The target is a bacterial HEPN domain-containing protein.

Target sequence: MGHHVFPQRPRRRHQNSVTSSEEAQALLAGAKKRLDYARSNHESEMYGPATSLAYYAVFYAAQAVIAHHRQSAKTHRGVQNLFWQLAVEGSDFPPETARIISTLETHRLKVDYTALIEVTKEDAAEAIHQAETFVKEVTAWFQRHRPT

Starting nanobody (VHH) binder, numbered sequentially along the chain: QVQLVESGGGSVQAGGSLRLSCAASGYTSSINMMGWFRQAPGKEREGVAALFRRVNFTYYADSVKGRFTVSLDNAKNTVYLQMNSLKPEDTALYYCAASRKFILFWERPERYDYWGQGTQVTVSA

Predicted complex (target, then binder):
């Protein structure tokens, strides 16, 4: 009866939902990937796209913290509000760093609103820097709040 | 090549109002962004409000939102800052600034090309 057939995936895990730890890890990895994309776009002088990708890095990192708490939100406003509630009010995430979420979302919305806006090299670099700061703090937050 | 001159500063009691003006002259057609900054004693210069001329987008620091209004008279190349419900913590030297480019991080002073001399605003308790 050999079906060895399971080296690719555990059958029980395939049928069950992803754990909150696995989802949080995937979301944080997704955030770091968006930072790589943002930096690559900046190197290619695609400053608008780089700025948008910087926001999505922050969005995914915020969702990693939310998923760690076994919650979710479907909207950008919902992610922002729930992150503040869980990470700032309910834990030790720095408030000034948490405000990066709303700052970069507002910038993305304005950049997407009108073709009259051309994002400068310097402003795209600043957006990336803020996103790097946020993702670094989320990574540090997970290190302080490791599961036992 | 662009000159900025502020006016309208002064002393007022808490709860009062002032309107600052910043008149631009010279090659003003090159200006896309105008803003107001302030510097209190012992503090760094901070962004207060800004305006992107092309689509009249406005920006405000959280500390002044709802109390201050930035506006532009294109015919006069003059930006205004209407300051209502003034508080003692609004006391500062107020500067007008302008840039040839749109500035996404509008509160960063180093992004701006041109600066006025400043006008003092003093709010007593």
């Amino acid at each position: 009866m050999g079906h060895h057939v399971f080296p690719q995936r555990p059958r029980r895990r395939h049928q069950n939902s992803v754990t909150s730890s696995e989802e949080a890890q995937a979301l944080l990895a997704g955030a770091k990937k968006r930072l790589d994309y943002a930096r690559s776009n900046h190197e290619s002088e695609m400053y608008g796209p780089a700025t948008s990708l910087a926001y999505y890095a922050v969005f995914y990192a915020a969702q990693a913290v939310i998923a760690h708490h076994r919650q979710s939100a479907k909207t950008h406003r919902g992610v922002q509000n729930l992150f503040w509630q869980l990470a700032v009010e309910g834990s030790d995430f720095p408030p000034e760093t948490a405000r990066i979420i709303s700052t970069l979302e507002t910038h993305r919305l304005k950049v997407d609103y009108t073709a009259l806006i051309e994002v400068t090299k310097e402003d795209a670099a600043e957006a990336i820097h803020q996103a790097e700061t946020f993702v670094k703090e989320v990574t540090a937050w997970f290190q302080r709040h490791r599961p036992t | 090549q662009v000159q900025l001159v502020e006016s309208g500063g002064g002393s007022v009691q808490a709860g009062g109002s002032l309107r600052l003006s910043c008149a631009a002259s010279g090659y003003t057609s090159s200006i896309n962004m105008m803003g107001w900054f302030r510097q209190a004693p012992g503090k760094e210069r901070e962004g207060v409000a800004a305006l992107f001329r092309r689509v009249n987008f406005t920006y405000y620091a959280d500390s002044v939102k709802g109390r201050f209004t930035v506006s532009l008279d294109n015919a006069k190349n003059t930006v205004y800052l209407q300051m209502n419900s003034l508080k003692p913590e609004d006391t500062a030297l107020y500067y007008c600034a302008a840039s040839r480019k749109f500035i996404l991080f509008w509160e960063r002073p180093e992004r701006y090309d041109y600066w006025g001399q400043g006008t003092q605003v003093t709010v007593s308790a």

All structures and changes in binding described here come from computation, not from measurement.

## Step 1: F102→M and L104→F

Mutating the binder's CDR3 with F102→M and L104→F is predicted to impair binding severely. In the starting design, F102 rests against target I117, while binder L104 lies against target H107, V111 and D123 and forms a backbone hydrogen bond to D123. The variant cannot be placed reliably on the target. Both mutations keep hydrophobic side chains, so shape may matter here, but their effects cannot be separated. The starting design remains the parent sequence.

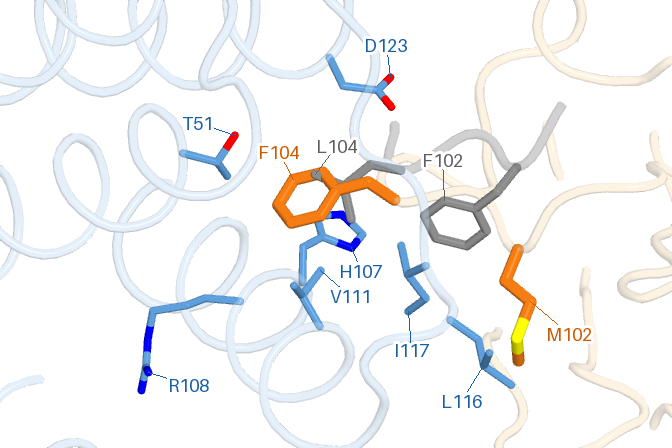
Binder mutations F102→M and L104→F near target H107, V111, I117 and D123, with old side chains in gray, new ones in orange and target residues in blue. In every panel, a dashed line is a polar contact in that particular model; the text goes by what most predictions agree on, which may be fewer bonds.

## Step 2: R108→Y

The single CDR3 mutation R108→Y is predicted to improve binding. The arginine lies along target E126 and forms a salt bridge with it; the tyrosine keeps the close contact and forms a hydrogen bond instead. A positive charge therefore seems unnecessary, perhaps because a rigid ring with a hydroxyl supplies both packing surface and a polar partner for the glutamate. Y108 enters the parent sequence.

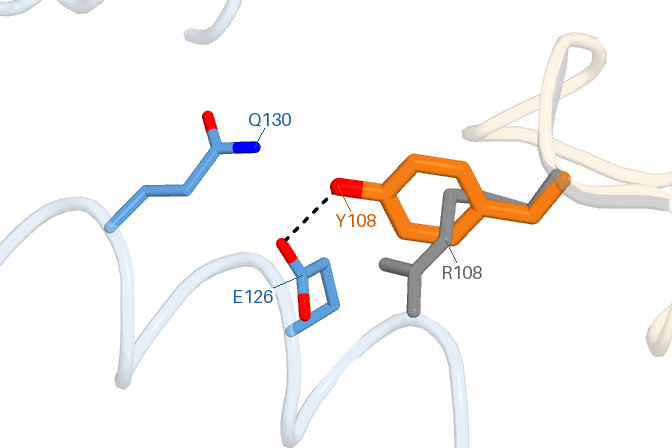
Binder R108→Y beside target E126 and Q130.

## Step 3: I103→S

With I103→S in CDR3, predicted binding is essentially unchanged. The isoleucine only grazes target D123, whereas the serine hydroxyl hydrogen-bonds to it. Binder V55 also gains contact with target L116, and the backbone of binder L104 bonds to target H107. In exchange, binder F57, F102 and L104 lose their packing against target Y113, I117 and D123, respectively. These gains and losses plausibly cancel, and the parent sequence keeps I103.

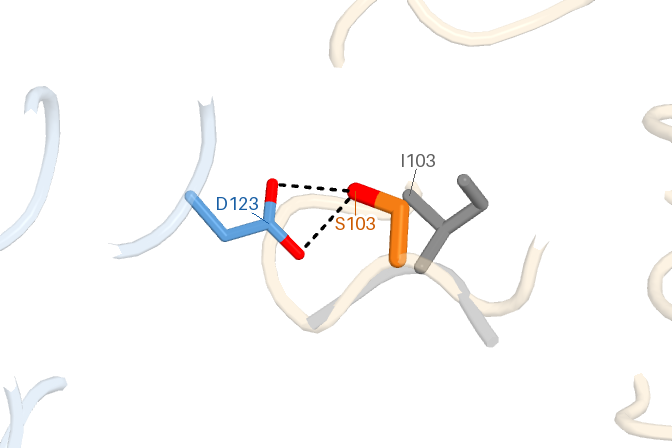
Binder I103→S beside target D123.

## Step 4: I103→L and L104→D

The pair I103→L and L104→D is predicted to be highly damaging, and no dependable binding pose emerges. Binder I103 has only a marginal contact to lose and has already tolerated serine, so suspicion falls on position 104. There, aspartate would replace the leucine's nonpolar contacts with a negative charge close to target D123, itself acidic. Neither mutation is kept.

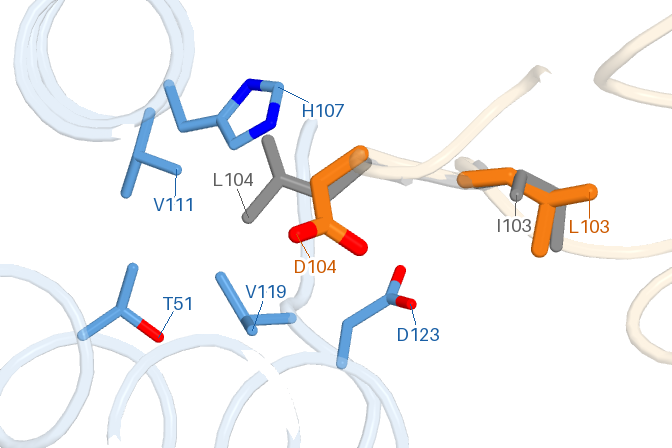
Binder I103→L and L104→D, laid onto the parent's pose, near target H107, V111 and D123.

## Step 5: F57→L and Y108→N

Combining F57→L in CDR2 with Y108→N is expected to give a much weaker binder. In the parent sequence, F57 sits against target K110, Y113 and I117, and Y108 engages target E126. Asparagine can donate a hydrogen bond but may be too short to reach the glutamate. With two sites altered and no trustworthy pose, the cause remains open, and the variant is dropped.

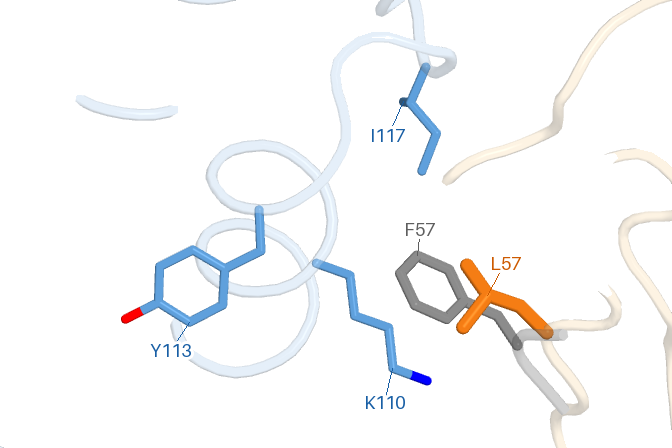
Binder F57→L near target K110, Y113 and I117.

## Step 6: K101→T and L104→H

Predicted binding is sharply reduced by the CDR3 mutations K101→T and L104→H. Binder K101 normally leans on target T120, a contact the shorter threonine may be unable to make. Histidine, meanwhile, brings a flat, polar ring to the leucine's site beside target H107 and V111. Either could explain why the variant finds no convincing pose, and the parent sequence stands.

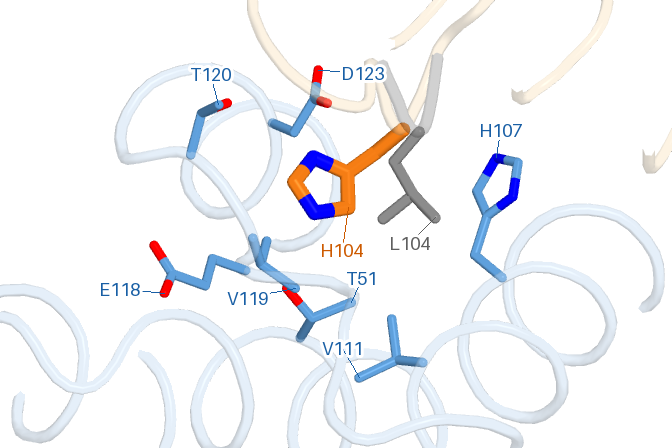
Binder L104→H, laid onto the parent's pose, near target H107, V111 and D123.

## Step 7: L104→I and Y108→K

Together, L104→I and Y108→K are predicted to be strongly deleterious. Binder I104 still meets target H107 and D123, now with backbone hydrogen bonds to both, but no longer reaches V111. Binder K108 forms a salt bridge with target E126, as the original arginine did. Isoleucine's branching near the backbone and the loss of the tyrosine ring may each contribute, although these modest contact changes do not explain so large a drop. Both mutations are discarded.

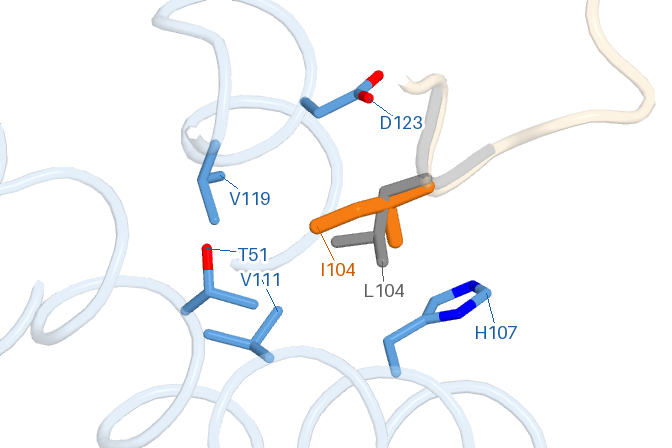
Binder L104→I near target H107, V111 and D123.

## Step 8: F57→Y and R111→D

A variant carrying F57→Y and R111→D is predicted to impair binding greatly, and its position on the target is unresolved. The first mutation adds a hydroxyl to the ring facing target K110, Y113 and I117. The second reverses the charge of a CDR3 arginine that lies against target E122, hydrogen-bonds to its backbone and forms a salt bridge with target D123. Repulsion from these two acids is the likelier cause, though it is not tested alone. The parent sequence is retained.

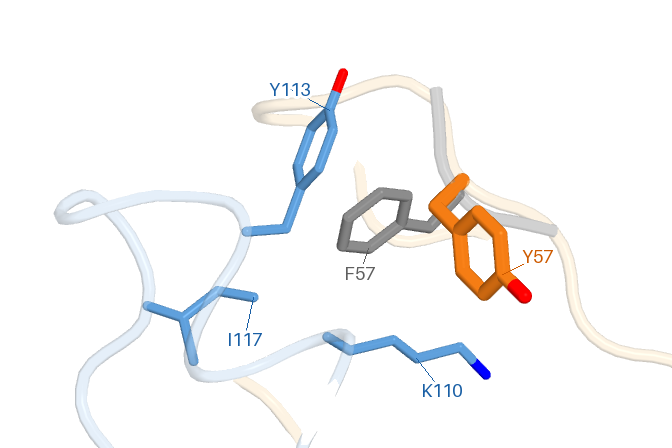
Binder F57→Y, laid onto the parent's pose, near target K110, Y113 and I117.

## Step 9: F52→Y and L104→D

Introducing F52→Y in CDR2 alongside L104→D is predicted to be very damaging. Binder F52 only brushes target I117 in the parent sequence, whereas binder L104 contacts target H107, V111 and D123. As in step 4, an aspartate at 104 coincides with the loss of a reliable pose, which strengthens the inference that an acid is unsuitable so near D123. The pair is set aside.

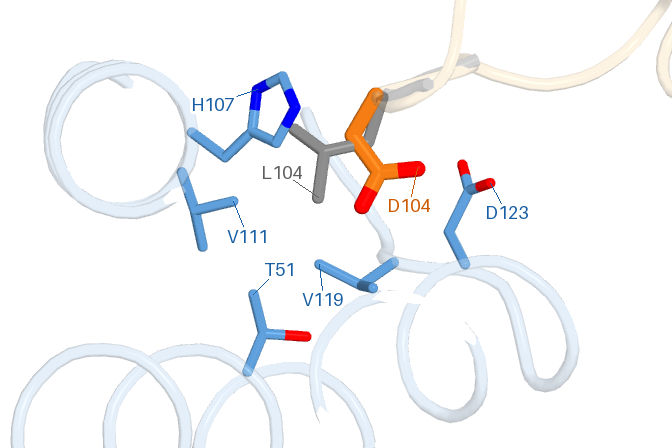
Binder L104→D, laid onto the parent's pose, near target H107, V111 and D123.

## Step 10: F52→I and V55→K

The CDR2 mutations F52→I and V55→K are expected to yield a far weaker binder. The original residues make only glancing contacts, with target I117 and L116 respectively, yet the variant has no credible pose. A lysine may sit poorly beside this nonpolar target loop, or the shape of CDR2 may change, but the contacts alone do not account for the result. Neither is carried forward.

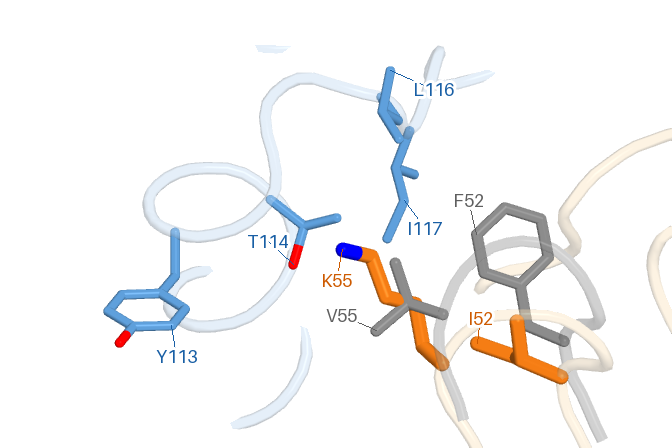
Binder F52→I and V55→K near target L116 and I117.

## Step 11: F105→L

On its own, F105→L in CDR3 is predicted to impair binding drastically. The phenylalanine spans target H107, D123, E126, A127 and Q130, bridging two helical segments. With leucine, the complex can no longer be modelled with confidence. Hydrophobicity alone thus appears insufficient, and the site probably needs the breadth of an aromatic ring. F105 stays in the parent sequence.

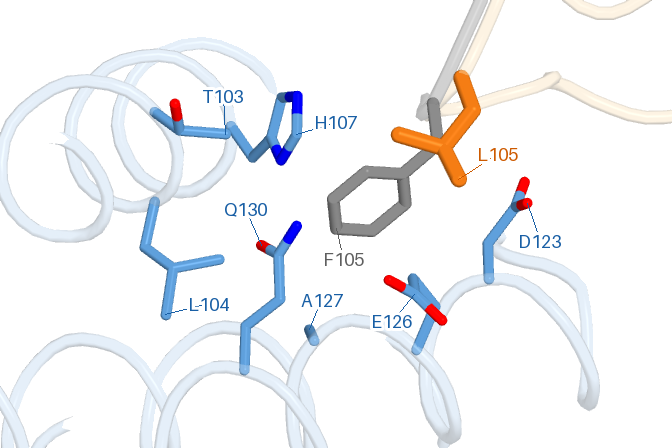
Binder F105→L among target H107, D123, E126, A127 and Q130.

## Step 12: F105→V

Predicted binding is greatly reduced by F105→V. Valine is shorter than leucine and presumably covers even less of the surface between target H107 and Q130, and again no dependable pose is found. The two single mutations together point to binder position 105 as an anchor of the interface. The valine is not adopted.

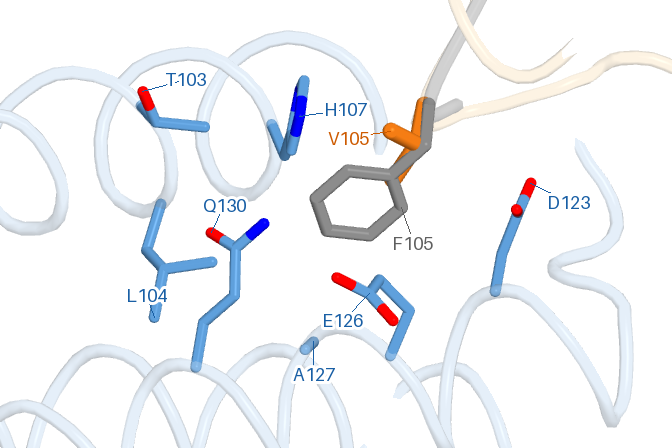
Binder F105→V, laid onto the parent's pose, among target H107, D123, E126, A127 and Q130.

## Step 13: F57→D and F105→Y

The combination of F57→D and F105→Y is predicted to be beneficial. Binder Y105 preserves the phenylalanine's contacts and adds hydrogen bonds to target Q130 and the backbone of target A127. Binder D57 gives up the ring's contacts with target K110, Y113 and I117 without forming lasting new ones, and binder L104 loses touch with target V111.

The tyrosine's hydrogen bonds offer a plausible explanation, although neither mutation is isolated. The ring at 57 appears dispensable in this setting, which shifts suspicion in steps 5 and 8 toward Y108→N and R111→D. Both D57 and Y105 join the parent sequence.

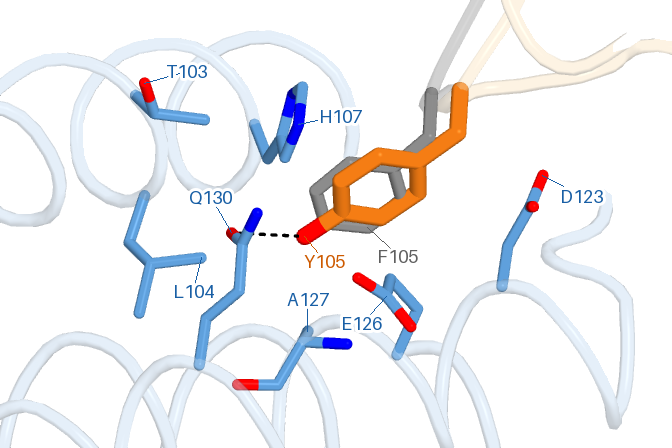
Binder F105→Y among target H107, D123, E126, A127 and Q130.

## Step 14: F52→S and F102→Y

Making F52→S and F102→Y together is predicted to be advantageous. Serine drops the binder's faint contacts from position 52 to target L116 and I117, while Y102 rests on I117 just as the phenylalanine did. In CDR2, binder V55 settles against I117 and R54 loses contact with L116. A smaller residue at 52 may let the loop adjust, but the contacts do not show which mutation is responsible. Both are carried into the parent sequence.

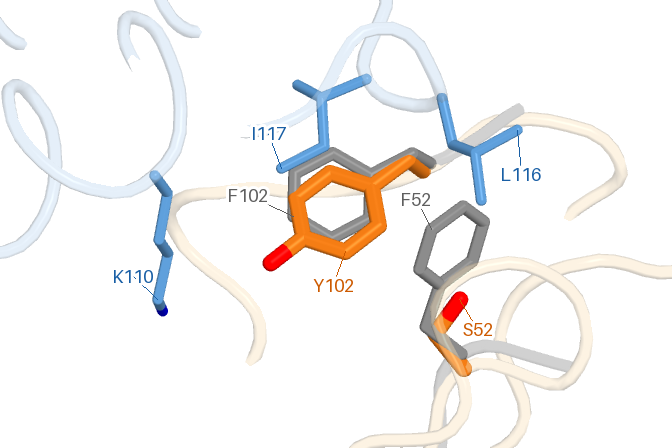
Binder F52→S and F102→Y near target K110, L116 and I117.

## Step 15: N56→S and Y59→F

The CDR2 pair N56→S and Y59→F is predicted to be neutral. Neither residue at binder position 56 makes a persistent target contact, and either ring at 59 only skims target K110, suggesting that the hydroxyl matters little. Binder V55 loses its contact with target I117 at no evident cost. The parent sequence is left as it is.

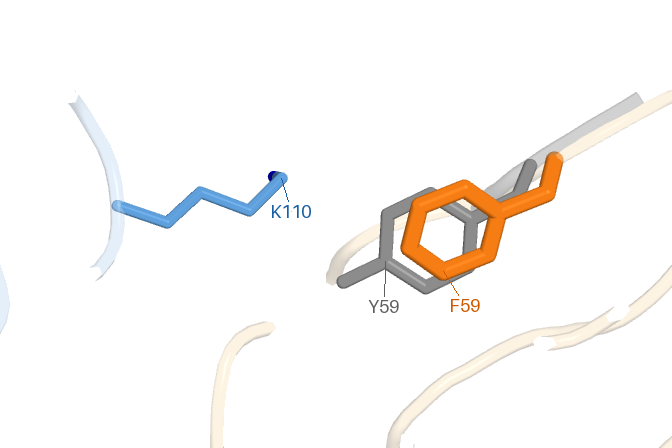
Binder Y59→F beside target K110.

## Step 16: K101→R and Y105→S

With K101→R and Y105→S, the variant is expected to be a much weaker binder. Arginine preserves the charge and long reach of the lysine that meets target T120. Serine keeps a hydroxyl but removes the ring that spans target H107 to Q130 and carries that hydroxyl to its partners. The lack of a reliable pose echoes steps 11 and 12, making position 105 the probable cause. Neither mutation is retained.

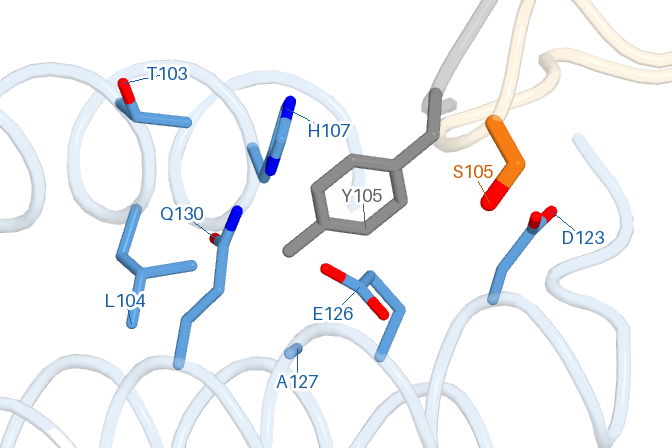
Binder Y105→S among target H107, D123, E126, A127 and Q130.

## Step 17: E110→S

The CDR3 mutation E110→S is predicted to be tolerated, with no appreciable change in binding. Neither glutamate nor serine makes sustained contact with the target, so the lost charge probably lies outside the working interface, even though neighbouring binder R111 is closely engaged. The parent sequence keeps E110.

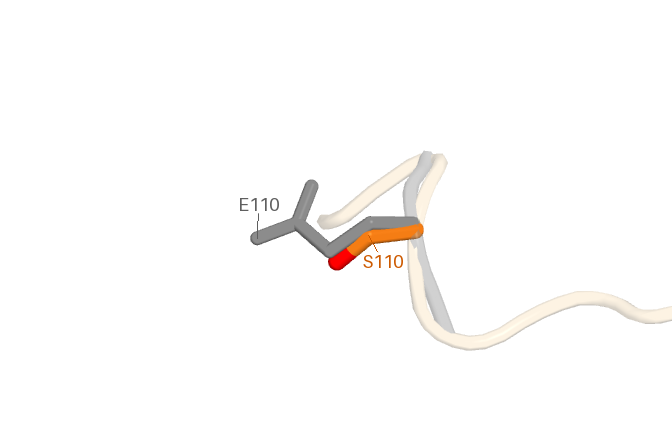
Binder E110→S, with no target residue close enough to be drawn.

## Step 18: Y102→W

Enlarging the binder's ring with Y102→W is predicted to impair binding. Tryptophan keeps the contact with target I117 and also reaches target K110, so no lost contact explains the decline. The bulkier indole may fit less comfortably here than a single ring. Y102 is retained.

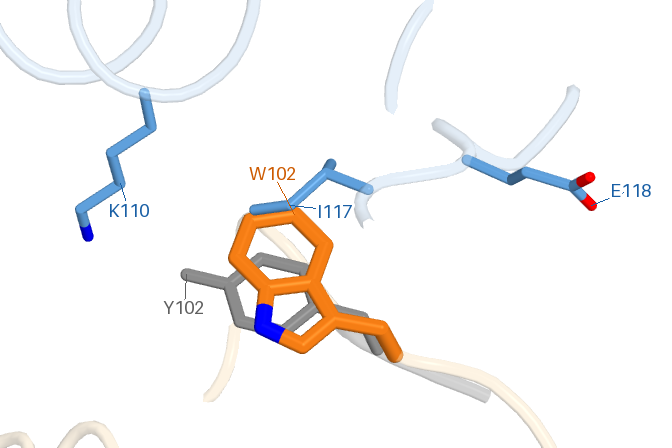
Binder Y102→W near target K110, I117 and E118.

The best design overall is the parent sequence established in step 14, which carries F52→S, F57→D, F102→Y, F105→Y and R108→Y. Its interface is modelled with confidence, and it is predicted to bind far better than the starting design.

Final binder sequence: QVQLVESGGGSVQAGGSLRLSCAASGYTSSINMMGWFRQAPGKEREGVAALSRRVNDTYYADSVKGRFTVSLDNAKNTVYLQMNSLKPEDTALYYCAASRKYILYWEYPERYDYWGQGTQVTVSA

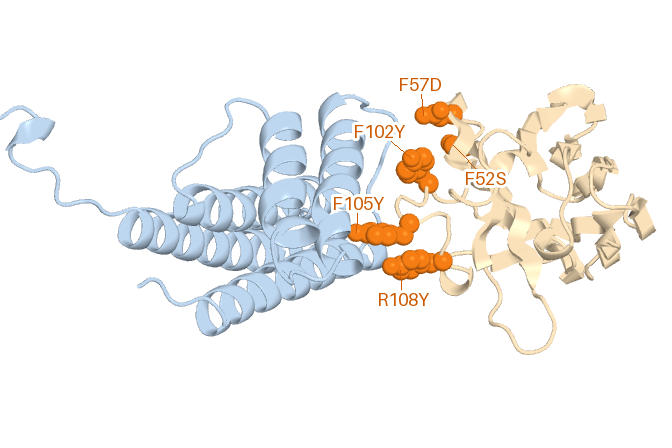
The whole final complex, with the target in pale blue, the binder in pale orange and side chains that differ from the start as orange spheres.

The predictions favor an interface carried mainly by CDR3. Binder position 105 has the clearest requirement: an aromatic ring across target H107, D123, E126, A127 and Q130, with tyrosine adding hydrogen bonds to the last two. At 108, tyrosine is preferred to arginine against target E126. Leucine is the best-supported choice at binder 104, where it finally contacts target H107, K110, V119 and D123, although every replacement was accompanied by a second mutation. With the same caveat, the predictions support keeping binder R111 against acidic target E122 and D123, and binder K101 against target T120.

Target I117 is met by nonpolar surface from binder V55 and Y102, and tyrosine at 102 is favored over tryptophan. Elsewhere there is more latitude: binder 52 and 57 can be small and polar, and the substitutions tried at 56, 59 and 110, like serine at 103, make little predicted difference. The changes to avoid are a non-aromatic residue at binder 105, extra bulk at 102 and, by inference from paired mutations, an acid at binder 104 or 111, where it would face the target's own negative charge.